# Editing a nanobody against an eL8/eL30/eS12/Gadd45 domain protein

The target is a ribosomal protein eL8/eL30/eS12/Gadd45 domain-containing protein from Acholeplasmataceae.

Target sequence: MEKTSALQVLGLANRANELVLGYDPVLSSIQKNKVKLVLIASDASSKTKDTFSKKCFFYKIEMLVVFTSSELSQALGRKTKIVGIKDQGFGELIKKRIEVK

Starting nanobody, numbered sequentially along the chain: QVQLVESGGGLVQAGGSLRLSCAASERTSSLRWMGWFRQAPGKEREFVAAILLKYGVADYADSVKGRFTISRDNNKNTISLQMNSLKPEDTAVYYCAAKTRPSFITSAEDWDHWGQGTQVTVSS

A model of the two together, with the target as the first chain:
């Protein structure tokens, strides 16, 4: 598994305007079915992970906990712990790069 | 109904190059991925390369990285595979494929449109 390769795809998706960043924007996007994959930083609080896990389960959206907030922030050029991916293709590519089925 | 037509296969010496092309018969805004798989005699069809048509973002099997380049044309109806530094182990029938369904991109069973295949033979 190459975290660097997957983070590069995340950077591409950001430049393509296919990401939603932040707690409230991503939560709203889950509820509106606007995102296809959610990434939560591994160092996010247990409360945050629980909230998003429940919402993603309810709305049938996949959630992954793979990257630290430092890794996400470095890849995206801003501080962030919560990322929603709008485009199904970018989601599929990110999963392939971290070898998640 | 999408039809895929491959061209560009043939016989080449090891170290040589070939360029494959694949044209889709219809406008393809519903197609998410196009790509290439290959099948050597006695083996299963294996993933080679794919391109996310909307954004032109490519992905490759490890065995071809750095040697093969997938690209799309401006109208997104045609993809190409530039194959450089060819090796005898690249010998196979190469199939163009397209995918609309959300699923794993390297599993041939998840691709829903296929071309007829074109033979690539690399002699040593």
């Amino acid at each position: 598994m190459e975290k660097t390769s997957a983070l590069q795809v995340l950077g591409l998706a950001n430049r393509a305007n296919e990401l939603v960043l932040g707690y409230d924007p991503v939560l709203s996007s889950i509820q509106k079915n606007k995102v296809k994959l959610v990434l939560i930083a591994s160092d996010a609080s247990s409360k945050t992970k629980d909230t998003f896990s429940k919402k993603c389960f309810f709305y049938k959206i996949e959630m992954l906990v793979v990257f630290t907030s430092s890794e996400l922030s470095q890849a995206l050029g801003r501080k962030t712990k919560i990322v929603g991916i709008k485009d199904q293709g970018f989601g599929e590519l990110i999963k392939k790069r971290i070898e998640v089925k | 109904q999408v039809q895929l037509v491959e061209s560009g296969g043939g016989l080449v010496q090891a170290g040589g190059s070939l360029r494959l092309s694949c044209a889709a018969s219809e406008r393809t805004s519903s197609l998410r991925w196009m790509g290439w798989f290959r099948q050597a005699p006695g083996k299963e069809r294996e993933f080679v390369a794919a391109i996310l048509l909307k954004y032109g973002v490519a992905d490759y099997a490890d065995s071809v990285k750095g040697r093969f380049t997938i690209s799309r044309d401006n109208n997104k109806n045609t993809i190409s595979l530039q194959m450089n530094s060819l090796k005898p182990e690249d010998t196979a029938v190469y199939y163009c494929a397209a995918k609309t369904r959300p699923s794993f991109i390297t599993s041939a069973e998840d691709w829903d449109h296929w071309g007829q295949g074109t033979q690539v033979t690399v002699s040593s």

All structures and binding effects here are computed predictions, and none comes from an experiment.

## Step 1

What happens when the binder's CDR3 takes two edits, arginine 101 to threonine and proline 102 to arginine? Predicted binding is far weaker. Arg101 only grazes the target's Glu92, while Pro102 rests against its Gln88, and the variant cannot be placed reliably. Proline restricts the backbone, so losing it may loosen the loop, but either edit could be responsible.

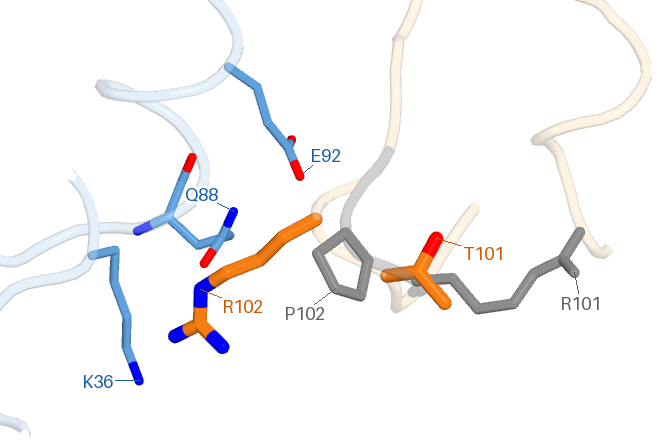
Proline 102 to arginine and arginine 101 to threonine, overlaid on the earlier pose near target Lys36, Gln88 and Glu92, with old side chains gray, new ones orange and target residues blue. Throughout, dashed lines are the polar contacts of just the one model drawn; the discussion ignores those that don't recur across predictions.

## Step 2

How does the binder fare with tyrosine 55 to aspartate, in CDR2? Predicted affinity falls sharply. Tyr55 lies against the target's Ala16, Glu18 and Phe90 and hydrogen-bonds to Glu18. The variant has no dependable pose, but aspartate would plausibly leave that surface uncovered and bring a negative charge near Glu18.

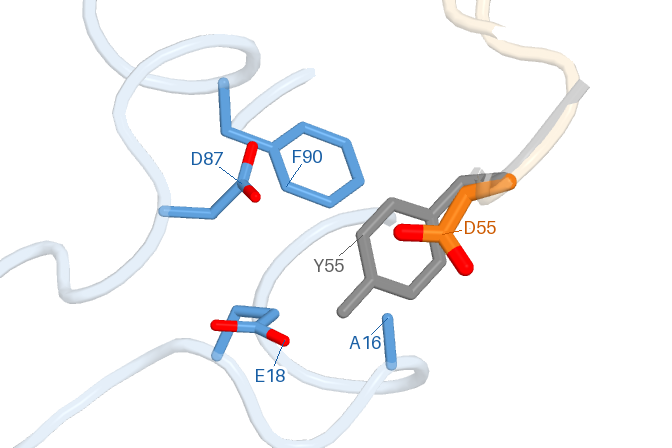
Tyrosine 55 to aspartate, overlaid on the earlier pose beside target Ala16, Glu18, Asp87 and Phe90.

## Step 3

What about tyrosine 55 to histidine? This edit is predicted to diminish binding, and the pose is again uncertain. Histidine keeps a ring, but a smaller, more polar one, which probably covers the target's Ala16 and Phe90 less well. The starting nanobody remains the best design so far.

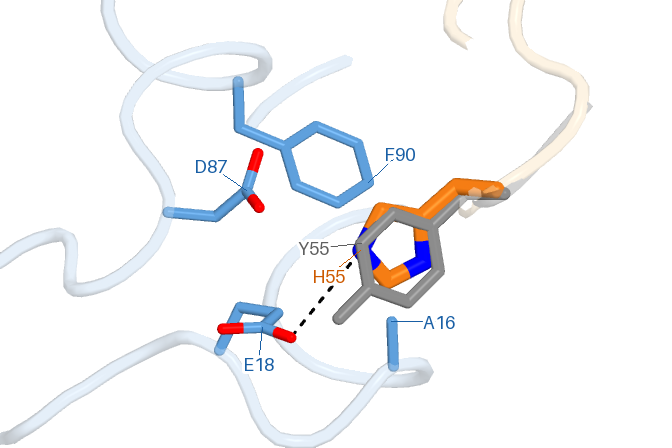
Tyrosine 55 to histidine, with target Ala16, Glu18, Asp87 and Phe90.

## Step 4

What comes of pairing tryptophan 33 to phenylalanine, in CDR1, with tyrosine 55 to phenylalanine? Predicted binding is improved, and both edits are carried forward.

Phe33 gives up tryptophan's hydrogen bond to the target's Glu92 but sits against Gly89, Glu92 and Leu93, along one helix. Phe55 loses the hydrogen bond to Glu18, keeps contact with Ala16, Glu18 and Phe90, and adds Asp87. Elsewhere, the binder's Leu52 reaches Leu93 and its Lys99 forms a salt bridge with Glu92. Closer packing and the new charge pair may outweigh the lost bonds, though neither edit can be credited alone.

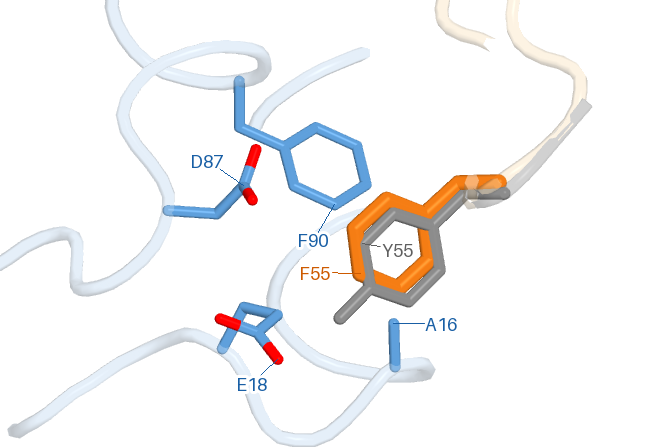
Tyrosine 55 to phenylalanine, with target Ala16, Glu18, Asp87 and Phe90.

## Step 5

Where do arginine 32 to alanine, in CDR1, and isoleucine 105 to leucine, in CDR3, take the binder? Together they are predicted to diminish binding greatly. Arg32 leans on the target's Gln88 and Gly89, and Ile105 on its Lys96. One edit removes most of a side chain and the other reshapes one, but with no trustworthy pose this step cannot separate their effects.

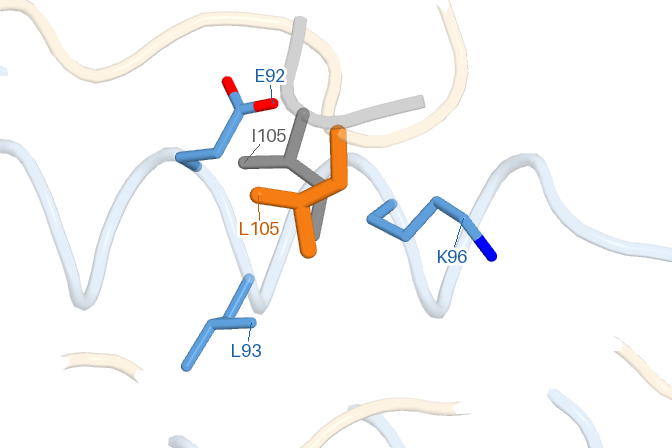
Isoleucine 105 to leucine, with target Glu92, Leu93 and Lys96.

## Step 6

What does serine 103 to glycine do in CDR3? Predicted binding is weaker. Ser103 makes a backbone hydrogen bond to the target's Glu92, whereas Gly103 bonds to Asp87 and Gly89 as the binder shifts position.

The shift gives the binder's Arg32 and Asp62 salt bridges with Glu18 and Lys96, respectively, and brings Phe55 to Leu12. It also parts Arg32 from Gln88, Phe33 from Glu92 and Leu52 from Gly89. The new contacts apparently do not repay the lost fit along the helix.

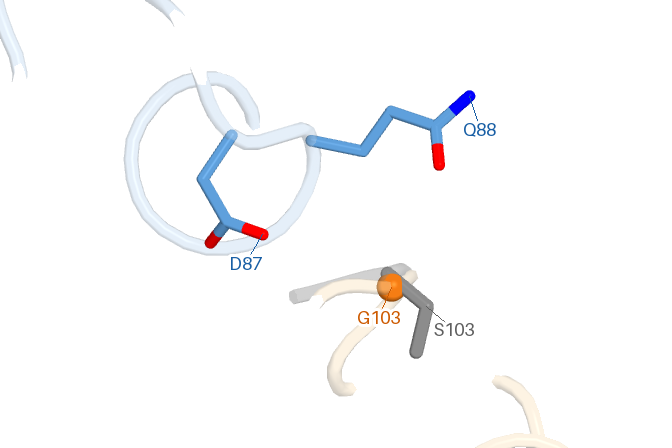
Serine 103 to glycine near target Asp87 and Gln88, with the old binder overlaid on the new pose.

## Step 7

How do arginine 32 to tyrosine and phenylalanine 55 to methionine work together? Predicted affinity drops steeply, and no reliable pose emerges. The pair puts at risk both Arg32's contact with the target's Gln88 and Gly89 and the patch around Ala16 and Phe90 that Phe55 covers. Either could account for the loss.

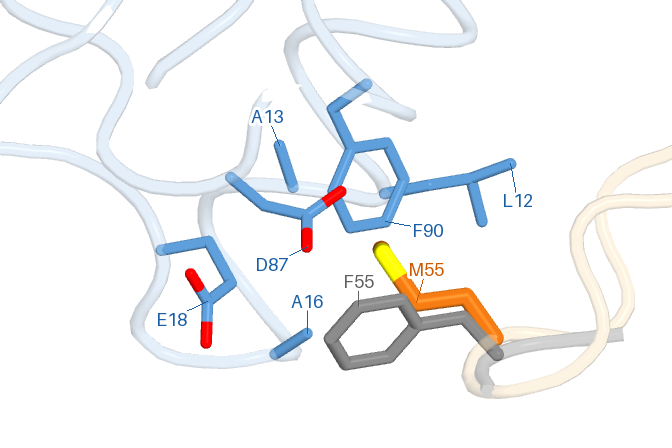
Phenylalanine 55 to methionine, overlaid on the earlier pose near target Leu12, Ala13, Ala16, Glu18, Asp87 and Phe90.

## Step 8

What follows from phenylalanine 104 to tryptophan, in CDR3? Predicted binding is essentially unchanged, so Phe104 stays. In the best design so far, it only brushes the target's Lys95, while Trp104 spreads over Lys95, Lys96, Glu99, Val100 and Lys101. The contacts do not explain why this wider reach brings no gain.

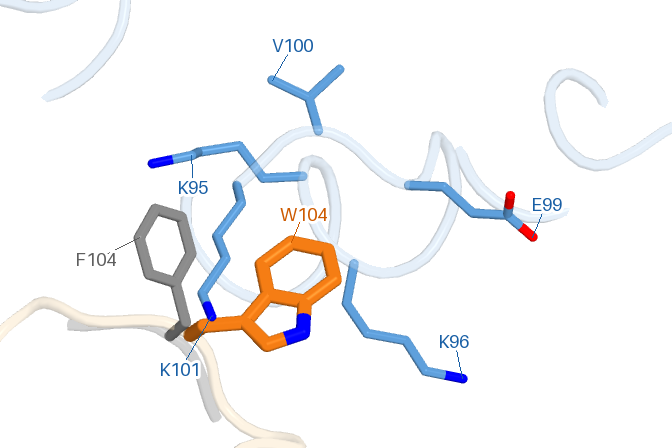
Phenylalanine 104 to tryptophan, with target Lys95, Lys96, Glu99, Val100 and Lys101.

## Step 9

What is the effect of phenylalanine 33 to tryptophan together with arginine 101 to lysine? Predicted binding is reduced. Trp33 regains its hydrogen bond to the target's Glu92 but no longer rests on Gly89, and Lys101, like the arginine, hardly meets Glu92.

The binder's Phe104 picks up Lys96, but two gains from step 4 vanish: Leu52's contact with Leu93 and Lys99's salt bridge with Glu92. This suggests that the smaller ring at 33 lets its neighbors approach the helix, though the edit at 101 may also contribute.

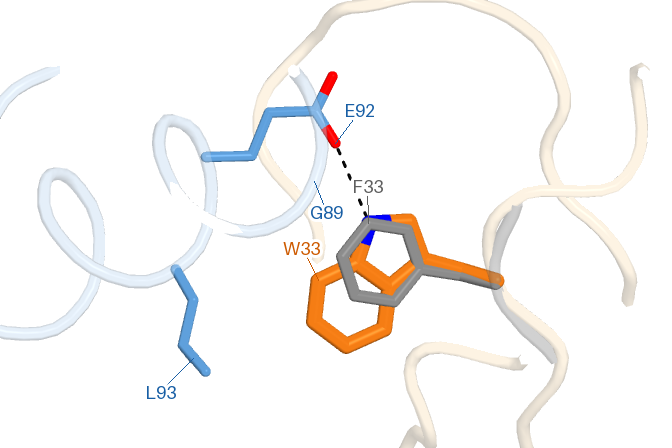
Phenylalanine 33 to tryptophan, with target Gly89, Glu92 and Leu93.

## Step 10

How does the binder respond to serine 103 to leucine with phenylalanine 104 to methionine? Predicted binding is much weaker, and its placement becomes unclear. Ser103 bonds through the backbone to the target's Glu92, and Phe104 lightly touches Lys95. Extra bulk at 103 or the missing ring at 104 might upset the loop.

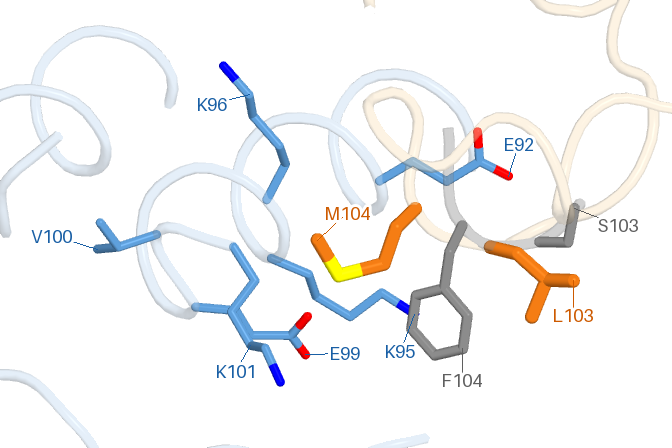
Serine 103 to leucine and phenylalanine 104 to methionine, with target Glu92, Lys95, Lys96, Glu99, Val100 and Lys101.

## Step 11

What does isoleucine 105 to leucine do alone? Predicted affinity falls a long way, with no dependable pose, so this edit is enough to explain step 5. Leucine is as large as isoleucine but branches farther from the backbone. Ile105's exact shape may matter for its fit against the target's Lys96 or for holding the loop in place.

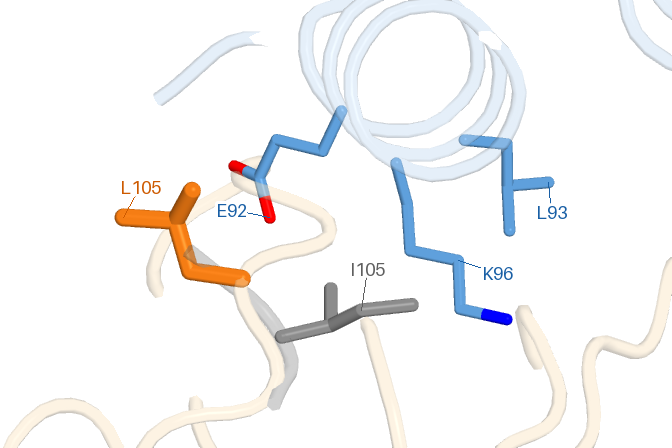
Isoleucine 105 to leucine, overlaid on the earlier pose beside target Glu92, Leu93 and Lys96.

## Step 12

And threonine 106 to glycine, next along CDR3? It is predicted to boost binding and joins the best design so far. Thr106 presses on the target's Lys96, which Gly106 scarcely reaches. The binder's Phe104 and framework Phe47 now meet that lysine, while its Asp59 moves its packing from Lys96 to Arg97. Removing the side chain seems to free Lys96 to lie against the aromatic rings.

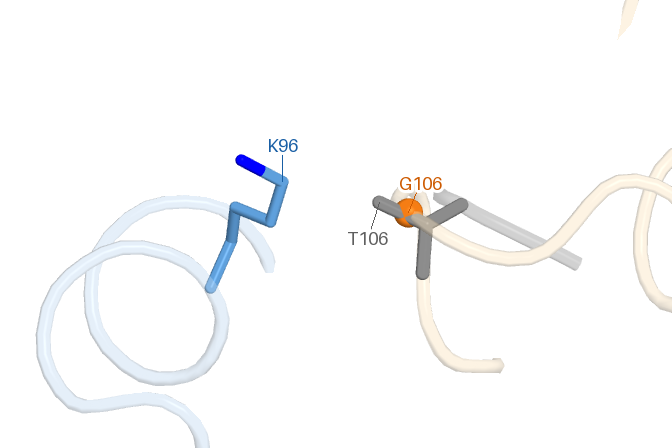
Threonine 106 to glycine, with target Lys96.

## Step 13

Does serine 107 to threonine, also in CDR3, make a difference? Predicted binding stays about level, and the serine is kept. Both residues only skim the target's Lys101, so the added methyl group probably has little to act on.

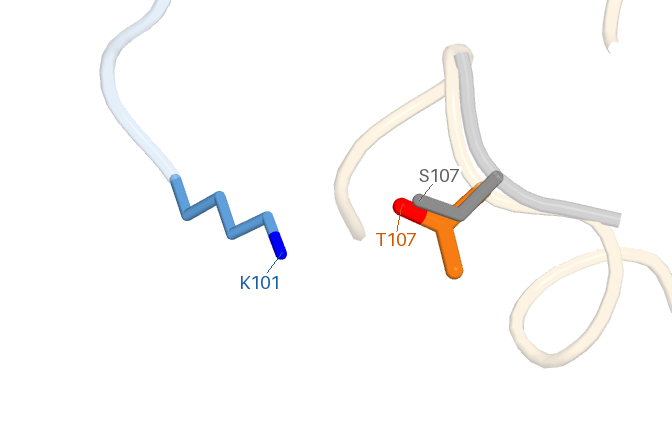
Serine 107 to threonine, with target Lys101.

## Step 14

How does phenylalanine 55 to methionine fare by itself? Predicted binding is greatly reduced, and the pose is unresolved. Phe55 covers the target's Ala16, Glu18, Asp87 and Phe90, and methionine, although hydrophobic, is flexible and lacks a flat face. Taken with the aspartate and histidine results, this suggests that the patch favors a six-membered aromatic ring.

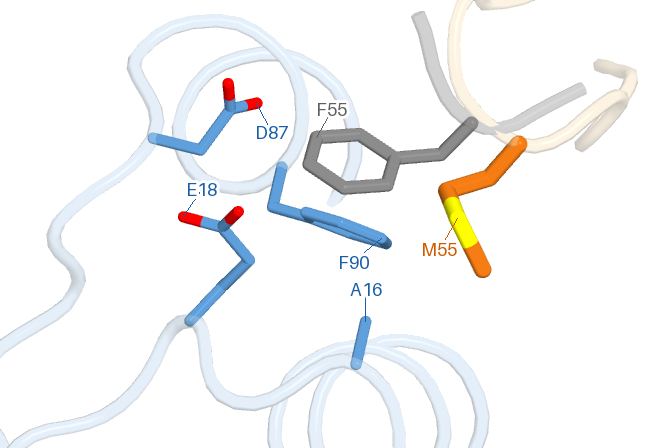
Phenylalanine 55 to methionine, with target Ala16, Glu18, Asp87 and Phe90.

## Step 15

What happens with serine 103 to lysine and phenylalanine 104 to methionine? Predicted affinity falls markedly. Ser103 by now has only slight contact with the target's Glu92, and lysine does no more. Phe104 lies against Lys96, Val100 and Lys101, whereas Met104 merely grazes Glu99. The binder's Asp59 also shifts its packing from Arg97 back to Lys96. The lost ring is a plausible cause, shared with step 10, but methionine is never tested alone here.

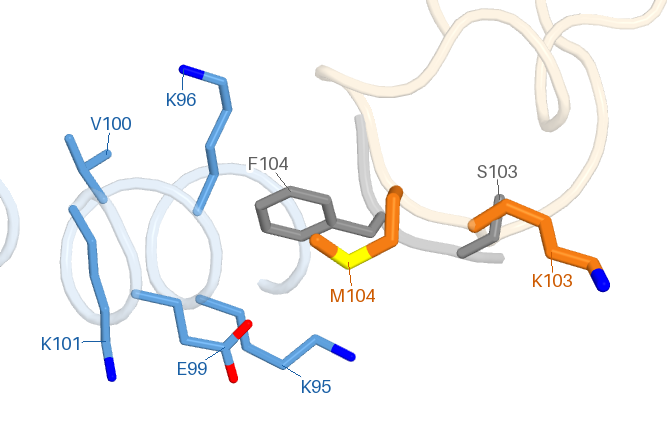
Serine 103 to lysine and phenylalanine 104 to methionine, with target Lys95, Lys96, Glu99, Val100 and Lys101.

## Step 16

What does arginine 32 to threonine change? Predicted binding is about the same, and the edit is not kept. Arg32 touches the target's Gln88 and Gly89 and at this stage forms a salt bridge with Glu92, while Thr32 makes no lasting contact. The binder's Ser103 regains its backbone hydrogen bond to Glu92, which may compensate.

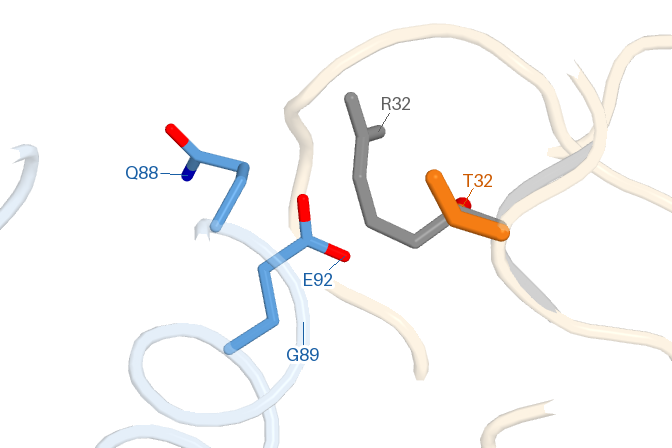
Arginine 32 to threonine, with target Gln88, Gly89 and Glu92.

## Step 17

What does serine 103 to glycine do now that position 106 is also glycine? Predicted affinity rises, and the edit is carried forward. Both residues only brush the target's Glu92, so contacts do not explain the gain. Gly106 is the only sequence difference from step 6, where the same edit shifts the pose and weakens predicted binding. The value of flexibility at 103 thus seems to depend on the rest of the loop.

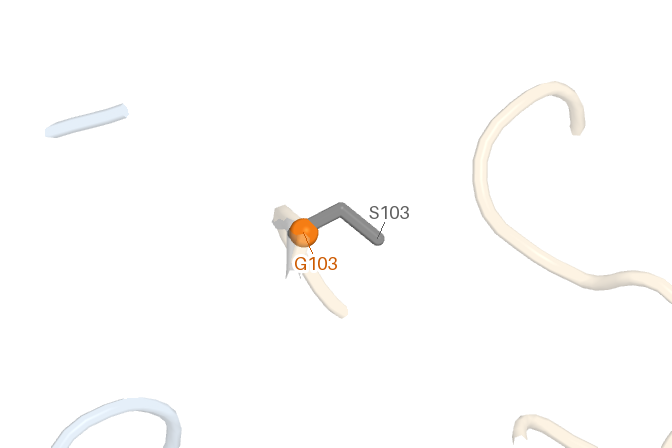
Close-up of serine 103 to glycine, with no target residue near enough to be drawn.

## Step 18

How does arginine 32 to lysine compare? Predicted binding hardly changes, so arginine stays. Lys32 keeps the charge but holds none of arginine's contacts with the target's Gln88, Gly89 and Glu92, and the binder's Asp59 stops packing against Arg97. As with threonine, the arginine's contacts appear dispensable.

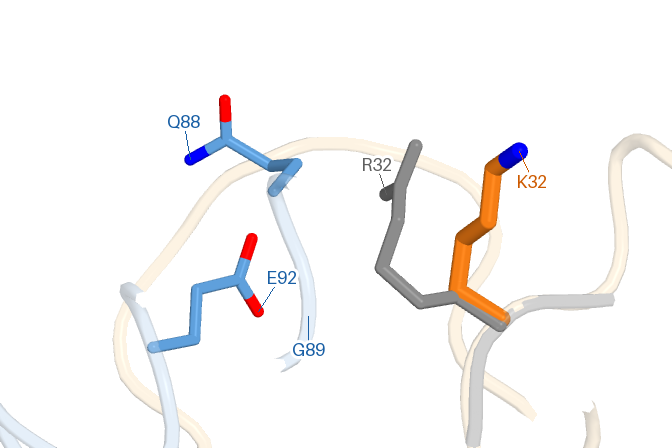
Arginine 32 to lysine, with target Gln88, Gly89 and Glu92.

## What this target wants from a binder

The best design overall comes from step 17 and carries tryptophan 33 to phenylalanine, tyrosine 55 to phenylalanine, serine 103 to glycine and threonine 106 to glycine. Its predicted binding is far stronger than the starting nanobody's, and its interface is modelled with confidence.

Final sequence: QVQLVESGGGLVQAGGSLRLSCAASERTSSLRFMGWFRQAPGKEREFVAAILLKFGVADYADSVKGRFTISRDNNKNTISLQMNSLKPEDTAVYYCAAKTRPGFIGSAEDWDHWGQGTQVTVSS

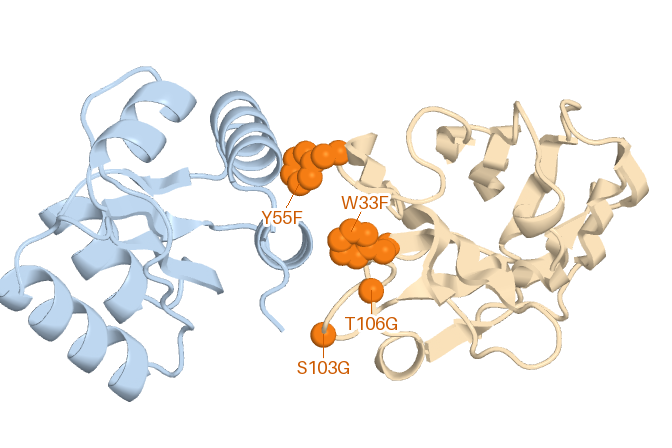
The final complex, with the target pale blue, the binder pale orange and side chains that differ from the start as orange spheres.

The predictions favor hydrophobic cover for the target's Gly89, Phe90 and Leu93, supplied by the binder's Phe33, Leu52 and Val57, with a six-membered ring at 55 over Ala16 and Phe90. Charged partners flank this core: the binder's Lys99 pairs with Glu92, and its Asp59 with Lys96 and Arg97, while Ala58's backbone also bonds to Arg97. Of these, Leu52, Val57, Ala58, Asp59 and Lys99 are never edited, so their roles rest on modelled contacts alone.

Around the target's Lys96, the predictions favor isoleucine at binder position 105, an aromatic ring at 104 and glycine at 106, with framework Phe47 alongside. Glycine at 103 helps only with Gly106 present. Positions 32 and 107 tolerate the single edits tried.

They disfavor aspartate, histidine or methionine at 55 and leucine at 105. Paired edits also argue, less directly, against replacing Arg101 and Pro102, restoring Trp33, or combining a large residue at 103 with methionine at 104.